# Design review: a minibinder for a molybdopterin synthase sulfur carrier subunit

Target, the molybdopterin synthase sulfur carrier subunit from Alphaproteobacteria: MTNVGHNSGDAAASQRHVVTVSLPTALVRLFPGSPNQVQIEARDVAEVVDGLEERWPGMRDRLTDSRPSIRKHLNIFVGADKAQLDTPVSAGTKVTILTAMSGG

Starting binder, 94 residues: SYNINLFSKKDIEMLLKFLKELVGKDSPLYQLTRKILYKQASKKEVKKGIKVFKAYVKKNEKKAEREAIKFEDDHGGFDPLEQLKFLFNVLDNQ

The target's site centres on strand residues F77, T96, L98 and T99, flanked by loops carrying P24, A80, A100 and M101 and by helical T25 and R29. The binder meets it with helices 1, 3 and 4 and nearby loops.

All structures and outcomes here are computed, with each verdict resting on a predicted interface score rather than an experiment. Each step modifies the reference, the best design so far. Substitutions are always in the binder, and target residues are identified as such.

## 1. D79Q/V90L

Loop residue D79 grazes target T25 and T99, while V90 in helix 4 rests against target A80. The modelled interface deteriorates, so the starting design remains the reference. Q79 forms a hydrogen bond to target T99 through its backbone, and L90 still meets A80. Losing a charge or adding bulk could be costly, but the contacts show no clear cause.

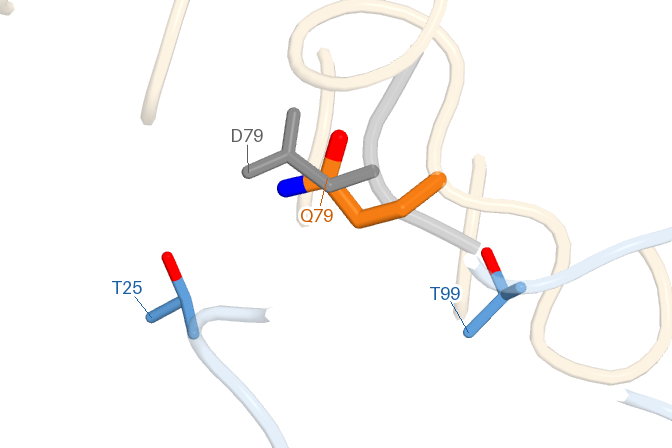
D79Q beside target T25 and T99, with the old side chain gray, the new one orange and target residues blue. Each close-up shows one of several predicted models, with close polar atoms joined by dashes; the description keeps to bonds found in a majority of the models.

## 2. V90L/Q94L

V90, lying against target A80, changes along with terminal Q94, which only brushes that residue. The variant is inferior by the score and is dropped. L90 keeps its contact, whereas L94 finds no lasting partner. V90L is common to both losses so far, making it a suspect, though it is never tested alone.

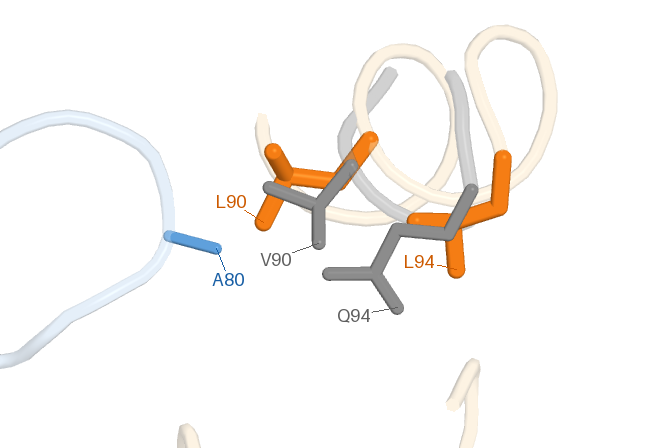
V90L/Q94L near target A80.

## 3. D11E/I69E

D11 in helix 1 touches target A100 and hydrogen-bonds to the backbone of target M101. I69 in helix 3 skims target R29. The modelled interface improves, and this becomes the reference. E11 keeps the hydrogen bond and now lies against M101, plausibly thanks to its extra methylene. E69 makes only slight contact but puts a negative charge near the arginine. Either could account for the gain.

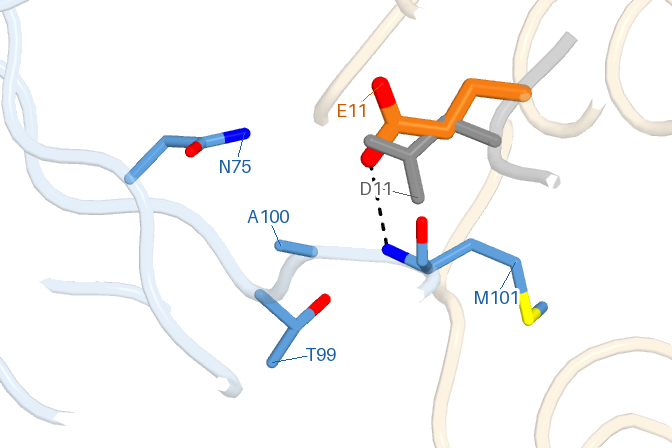
D11E with target N75, T99, A100 and M101.

## 4. S8F/D79E

Both positions are in loops, S8 lightly touching target M101 and D79 target T99. The score falls sharply, and neither substitution is kept. F8 makes only glancing contacts. E79 reaches target P24 and the T25 backbone, while binder E82 loses those same interactions and binder L6 leaves target A80. The longer acid may be competing with E82 for its site.

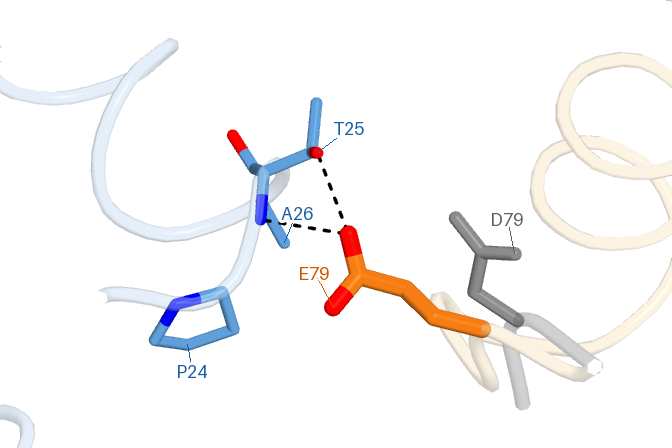
D79E with target P24, T25 and A26.

## 5. E11K/E82Q

E11 engages target M101. E82 in helix 4 sits against target P24 and T25, hydrogen-bonding to the threonine's side chain and backbone. The result is far inferior by the score, and the reference stands. K11 loses its hydrogen bond, and Q82 shifts to bond with target S22 and the L23 backbone. Binder D79 picks up a bond to T25, evidently without compensating. Both sites probably suit carboxylates, which are strong hydrogen-bond acceptors.

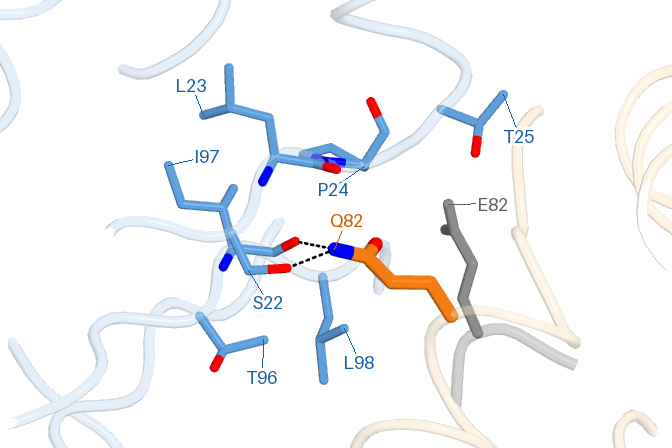
E82Q with target S22, L23, P24, T25 and L98.

## 6. L6V/E69G

L6, in the N-terminal loop, spans target F77 and A80, and E69 sits at the edge of target R29. The modelled interface deteriorates and the pair is discarded. The shorter V6 reaches only F77, and G69 has no persistent contact. Reduced hydrophobic coverage, the lost charge and glycine's poor helix propensity are all possible causes.

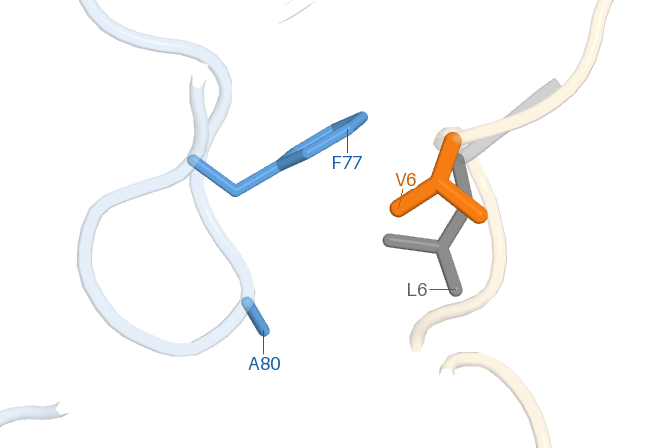
L6V with target F77 and A80.

## 7. L6N/Q83F

L6 covers target F77 and A80, while Q83 in helix 4 lies on target L98 and hydrogen-bonds to the T99 backbone. A large deterioration follows, leaving the reference unchanged. N6 still touches F77 and bonds to the A80 backbone. F83 contacts L98 and T99, but its ring cannot supply the lost hydrogen bond. Exchanging polar and hydrophobic character probably mismatches one or both sites.

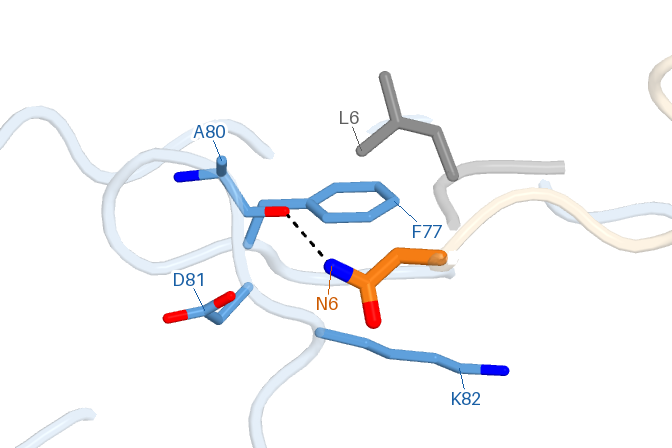
L6N with target F77, A80, D81 and K82.

## 8. E82D/L84F

E82 engages target P24 and T25, whereas L84, also in helix 4, has no regular target contact. This design is superior by the score and takes over as the reference. D82 retains the hydrogen bonds to T25 with a shorter, less flexible side chain. F84 stays off the target, so any contribution is presumably indirect, perhaps through the binder's own packing.

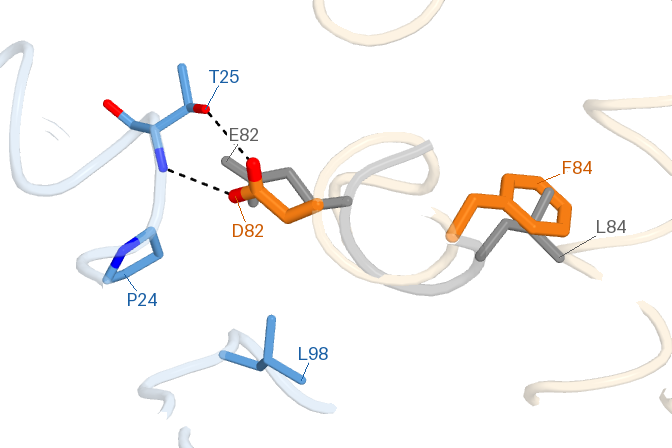
E82D/L84F with target P24, T25 and L98.

## 9. D82M/F86Q

D82 hydrogen-bonds to target T25, and F86 in helix 4 covers target F77, T96 and L98. The modelled interface deteriorates severely, and both substitutions are rejected. The prediction no longer places the binder reliably, so new contacts cannot be read. Removing a carboxylate anchor and an aromatic one together is the likely cause, with their shares unknown.

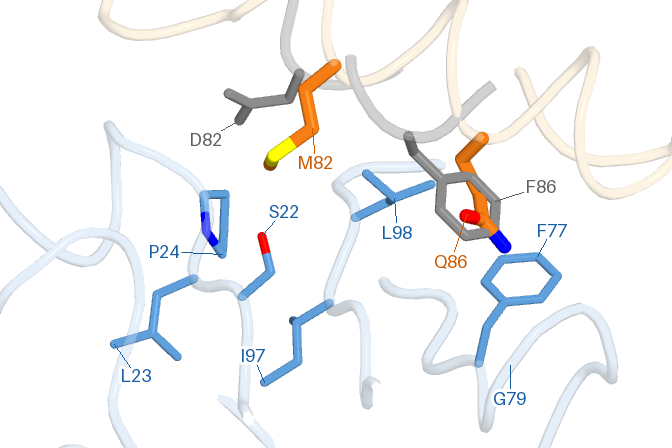
F86Q/D82M with target P24, F77, G79 and L98.

## 10. L15M/E45D

Neither L15 in helix 1 nor E45 in helix 3 makes sustained contact with the target. The modelled interface improves, and both substitutions enter the reference. The new residues also stay off the target. Elsewhere, binder E11 gains a hydrogen bond to target N75 and binder F78 meets target T99, while binder G77 loses its backbone bond to T99. A subtle repositioning may be responsible, but the substituted residues offer no direct explanation.

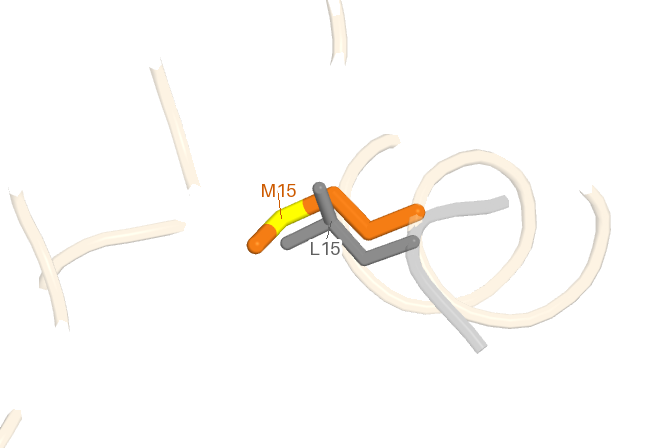
L15M, with no target residue close enough to be drawn.

## 11. D82E/Q83N

D82 bonds to target T25, while Q83 touches target L98 and bonds to both the backbone and side chain of T99. The score is essentially unchanged, so the reference is retained. E82 keeps the T25 bonds and touches target P24. N83 holds L98 and the T99 backbone but loses the side-chain bond. Length seems negotiable here when the functional groups are preserved, although opposing effects could be cancelling.

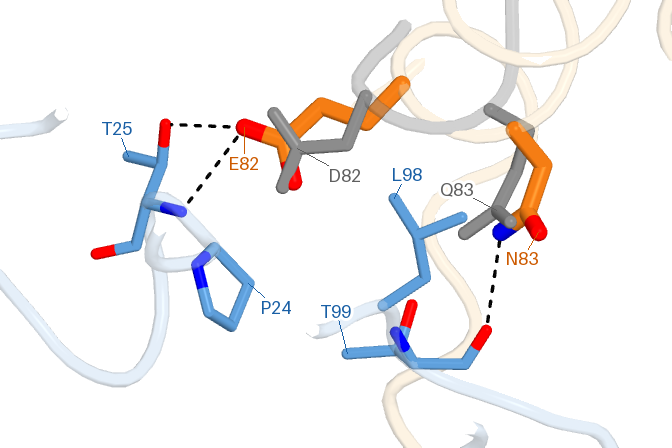
D82E/Q83N with target P24, T25, L98 and T99.

## 12. E69P/F86L

E69 now rests against target R29, and F86 covers target F77, T96 and L98. The variant is far inferior by the score and is set aside. As in step 9, no dependable binding geometry emerges. Proline may disrupt helix 3, and leucine offers less surface than phenylalanine. Both unresolved complexes lack the ring at 86, which suggests it matters without isolating it.

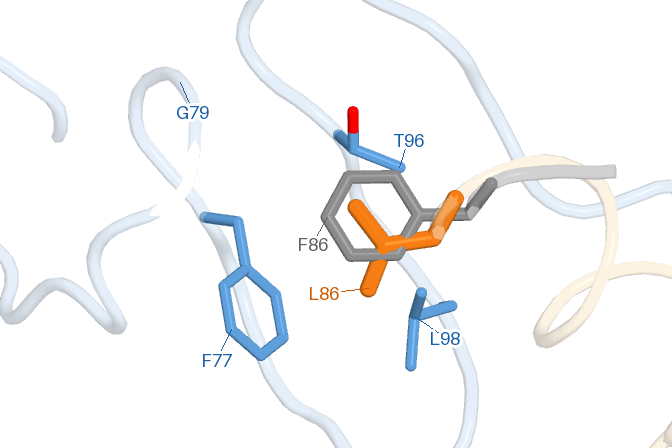
F86L with target F77, G79, T96 and L98.

## 13. E11D/D82E

E11 bonds to target N75 and the M101 backbone, and D82 to target T25. The modelled interface deteriorates, and the reference holds. D11 keeps the M101 bond and touches target A100 but no longer reaches N75, while E82 preserves the T25 bonds. Because D82E is tolerated in step 11, the shortened residue 11 is the likelier cause.

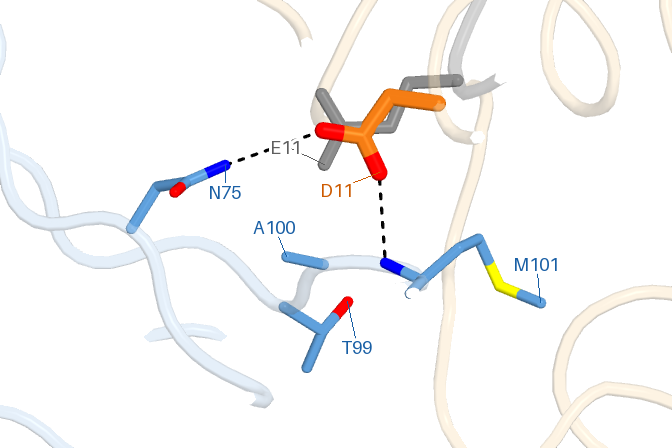
E11D with target N75, T99, A100 and M101.

## 14. L6F/F78V

L6 meets target F77 and A80, while loop residue F78 lies along target T99, A100 and M101. By the score the result is inferior, and it is not carried forward. F6 keeps leucine's partners, but V78 loses A100. Binder E11 also loses target N75, and binder Q83 loses target L98 and the T99 backbone. The large ring at 78 may help seat its neighbours.

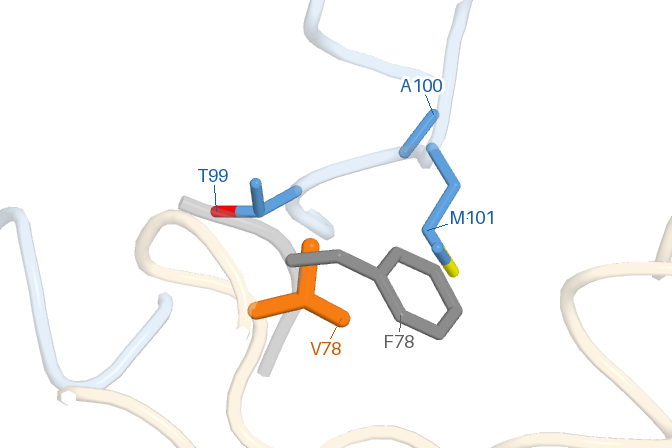
F78V with target T99, A100 and M101.

## 15. E11D/F84L

E11 bridges target N75 and M101, while F84 has no stable target partner. The modelled interface deteriorates markedly, so the reference stays. D11 retains only the M101 backbone bond, L84 remains off the target, and binder F78 loses target T99. The drop exceeds that in step 13, hinting that F84 supports the interface indirectly and may have contributed in step 8.

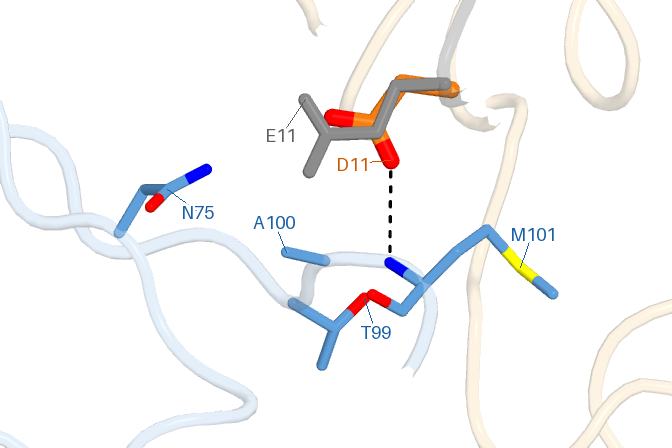
E11D with target N75, T99, A100 and M101.

## 16. E11D/E69I

These substitutions reverse step 3, replacing E11, which engages target N75 and M101, and E69, which lies against target R29. The design is inferior by the score and is dropped. D11 keeps just its M101 backbone bond, and I69 only grazes R29. This agrees with step 3 in favouring the glutamates, again without separating them.

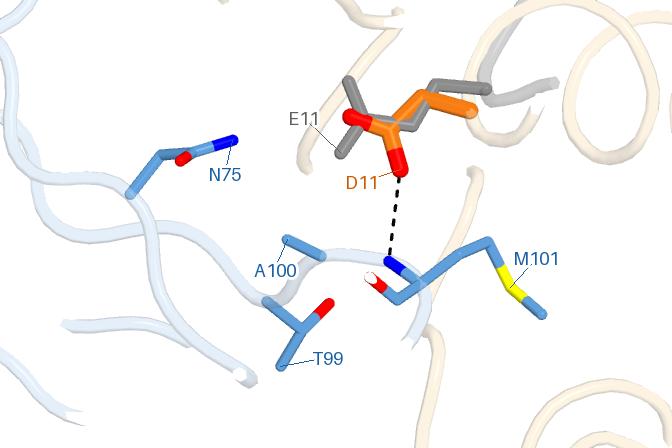
E11D with target N75, T99, A100 and M101.

## 17. F78V/F86Y

F78 lines target T99, A100 and M101, and F86 covers target F77, T96 and L98. The modelled interface deteriorates steeply, and neither substitution is adopted. Y86 keeps its partners and adds a hydrogen bond to the backbone of target G79. V78 loses T99, and binder K10, E11 and Q83 each shed contacts. The loss is larger than with F78V in step 14, so the added hydroxyl may shift the binder unfavourably.

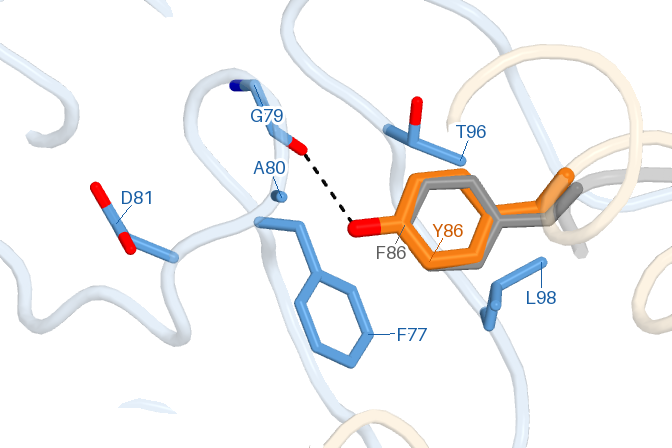
F86Y with target F77, G79, T96 and L98.

## The final design and what the target wants

The best design is the reference from step 10: SYNINLFSKKEIEMMLKFLKELVGKDSPLYQLTRKILYKQASKKDVKKGIKVFKAYVKKNEKKAEREAEKFEDDHGGFDPLDQFKFLFNVLDNQ

It carries D11E/L15M/E45D/I69E/E82D/L84F. Its interface is confidently predicted and far superior to the starting one by the score.

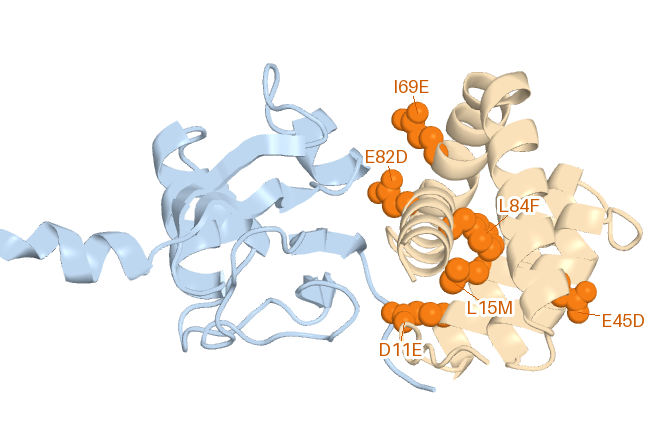
The final complex, with the target pale blue, the binder pale orange and side chains that differ from the start as orange spheres.

The predictions favour phenylalanine at binder position 86, over target F77, T96 and L98, and at 78, along target T99 to M101. Binder L6 covers target F77 and A80, while binder K10 and M14 flank target M101.

Around these hydrophobic contacts, the preferred binder residues are a glutamate at 11, long enough to reach target N75 and M101, an acid at 82 for target T25, and an amide at 83 for target T99. Binder E69 and the salt-bridging E72 complement target R29. Binder M15, D45 and F84 are worth retaining despite making no steady target contact.

Since substitutions come in pairs, individual preferences remain inferences. The predictions argue against shrinking either interface phenylalanine, adding a hydroxyl at 86, removing the acids at 11 or 82, lengthening D79, or placing glycine or proline at 69. A new hydrogen bond is no assurance of a better modelled interface when established contacts are lost with it.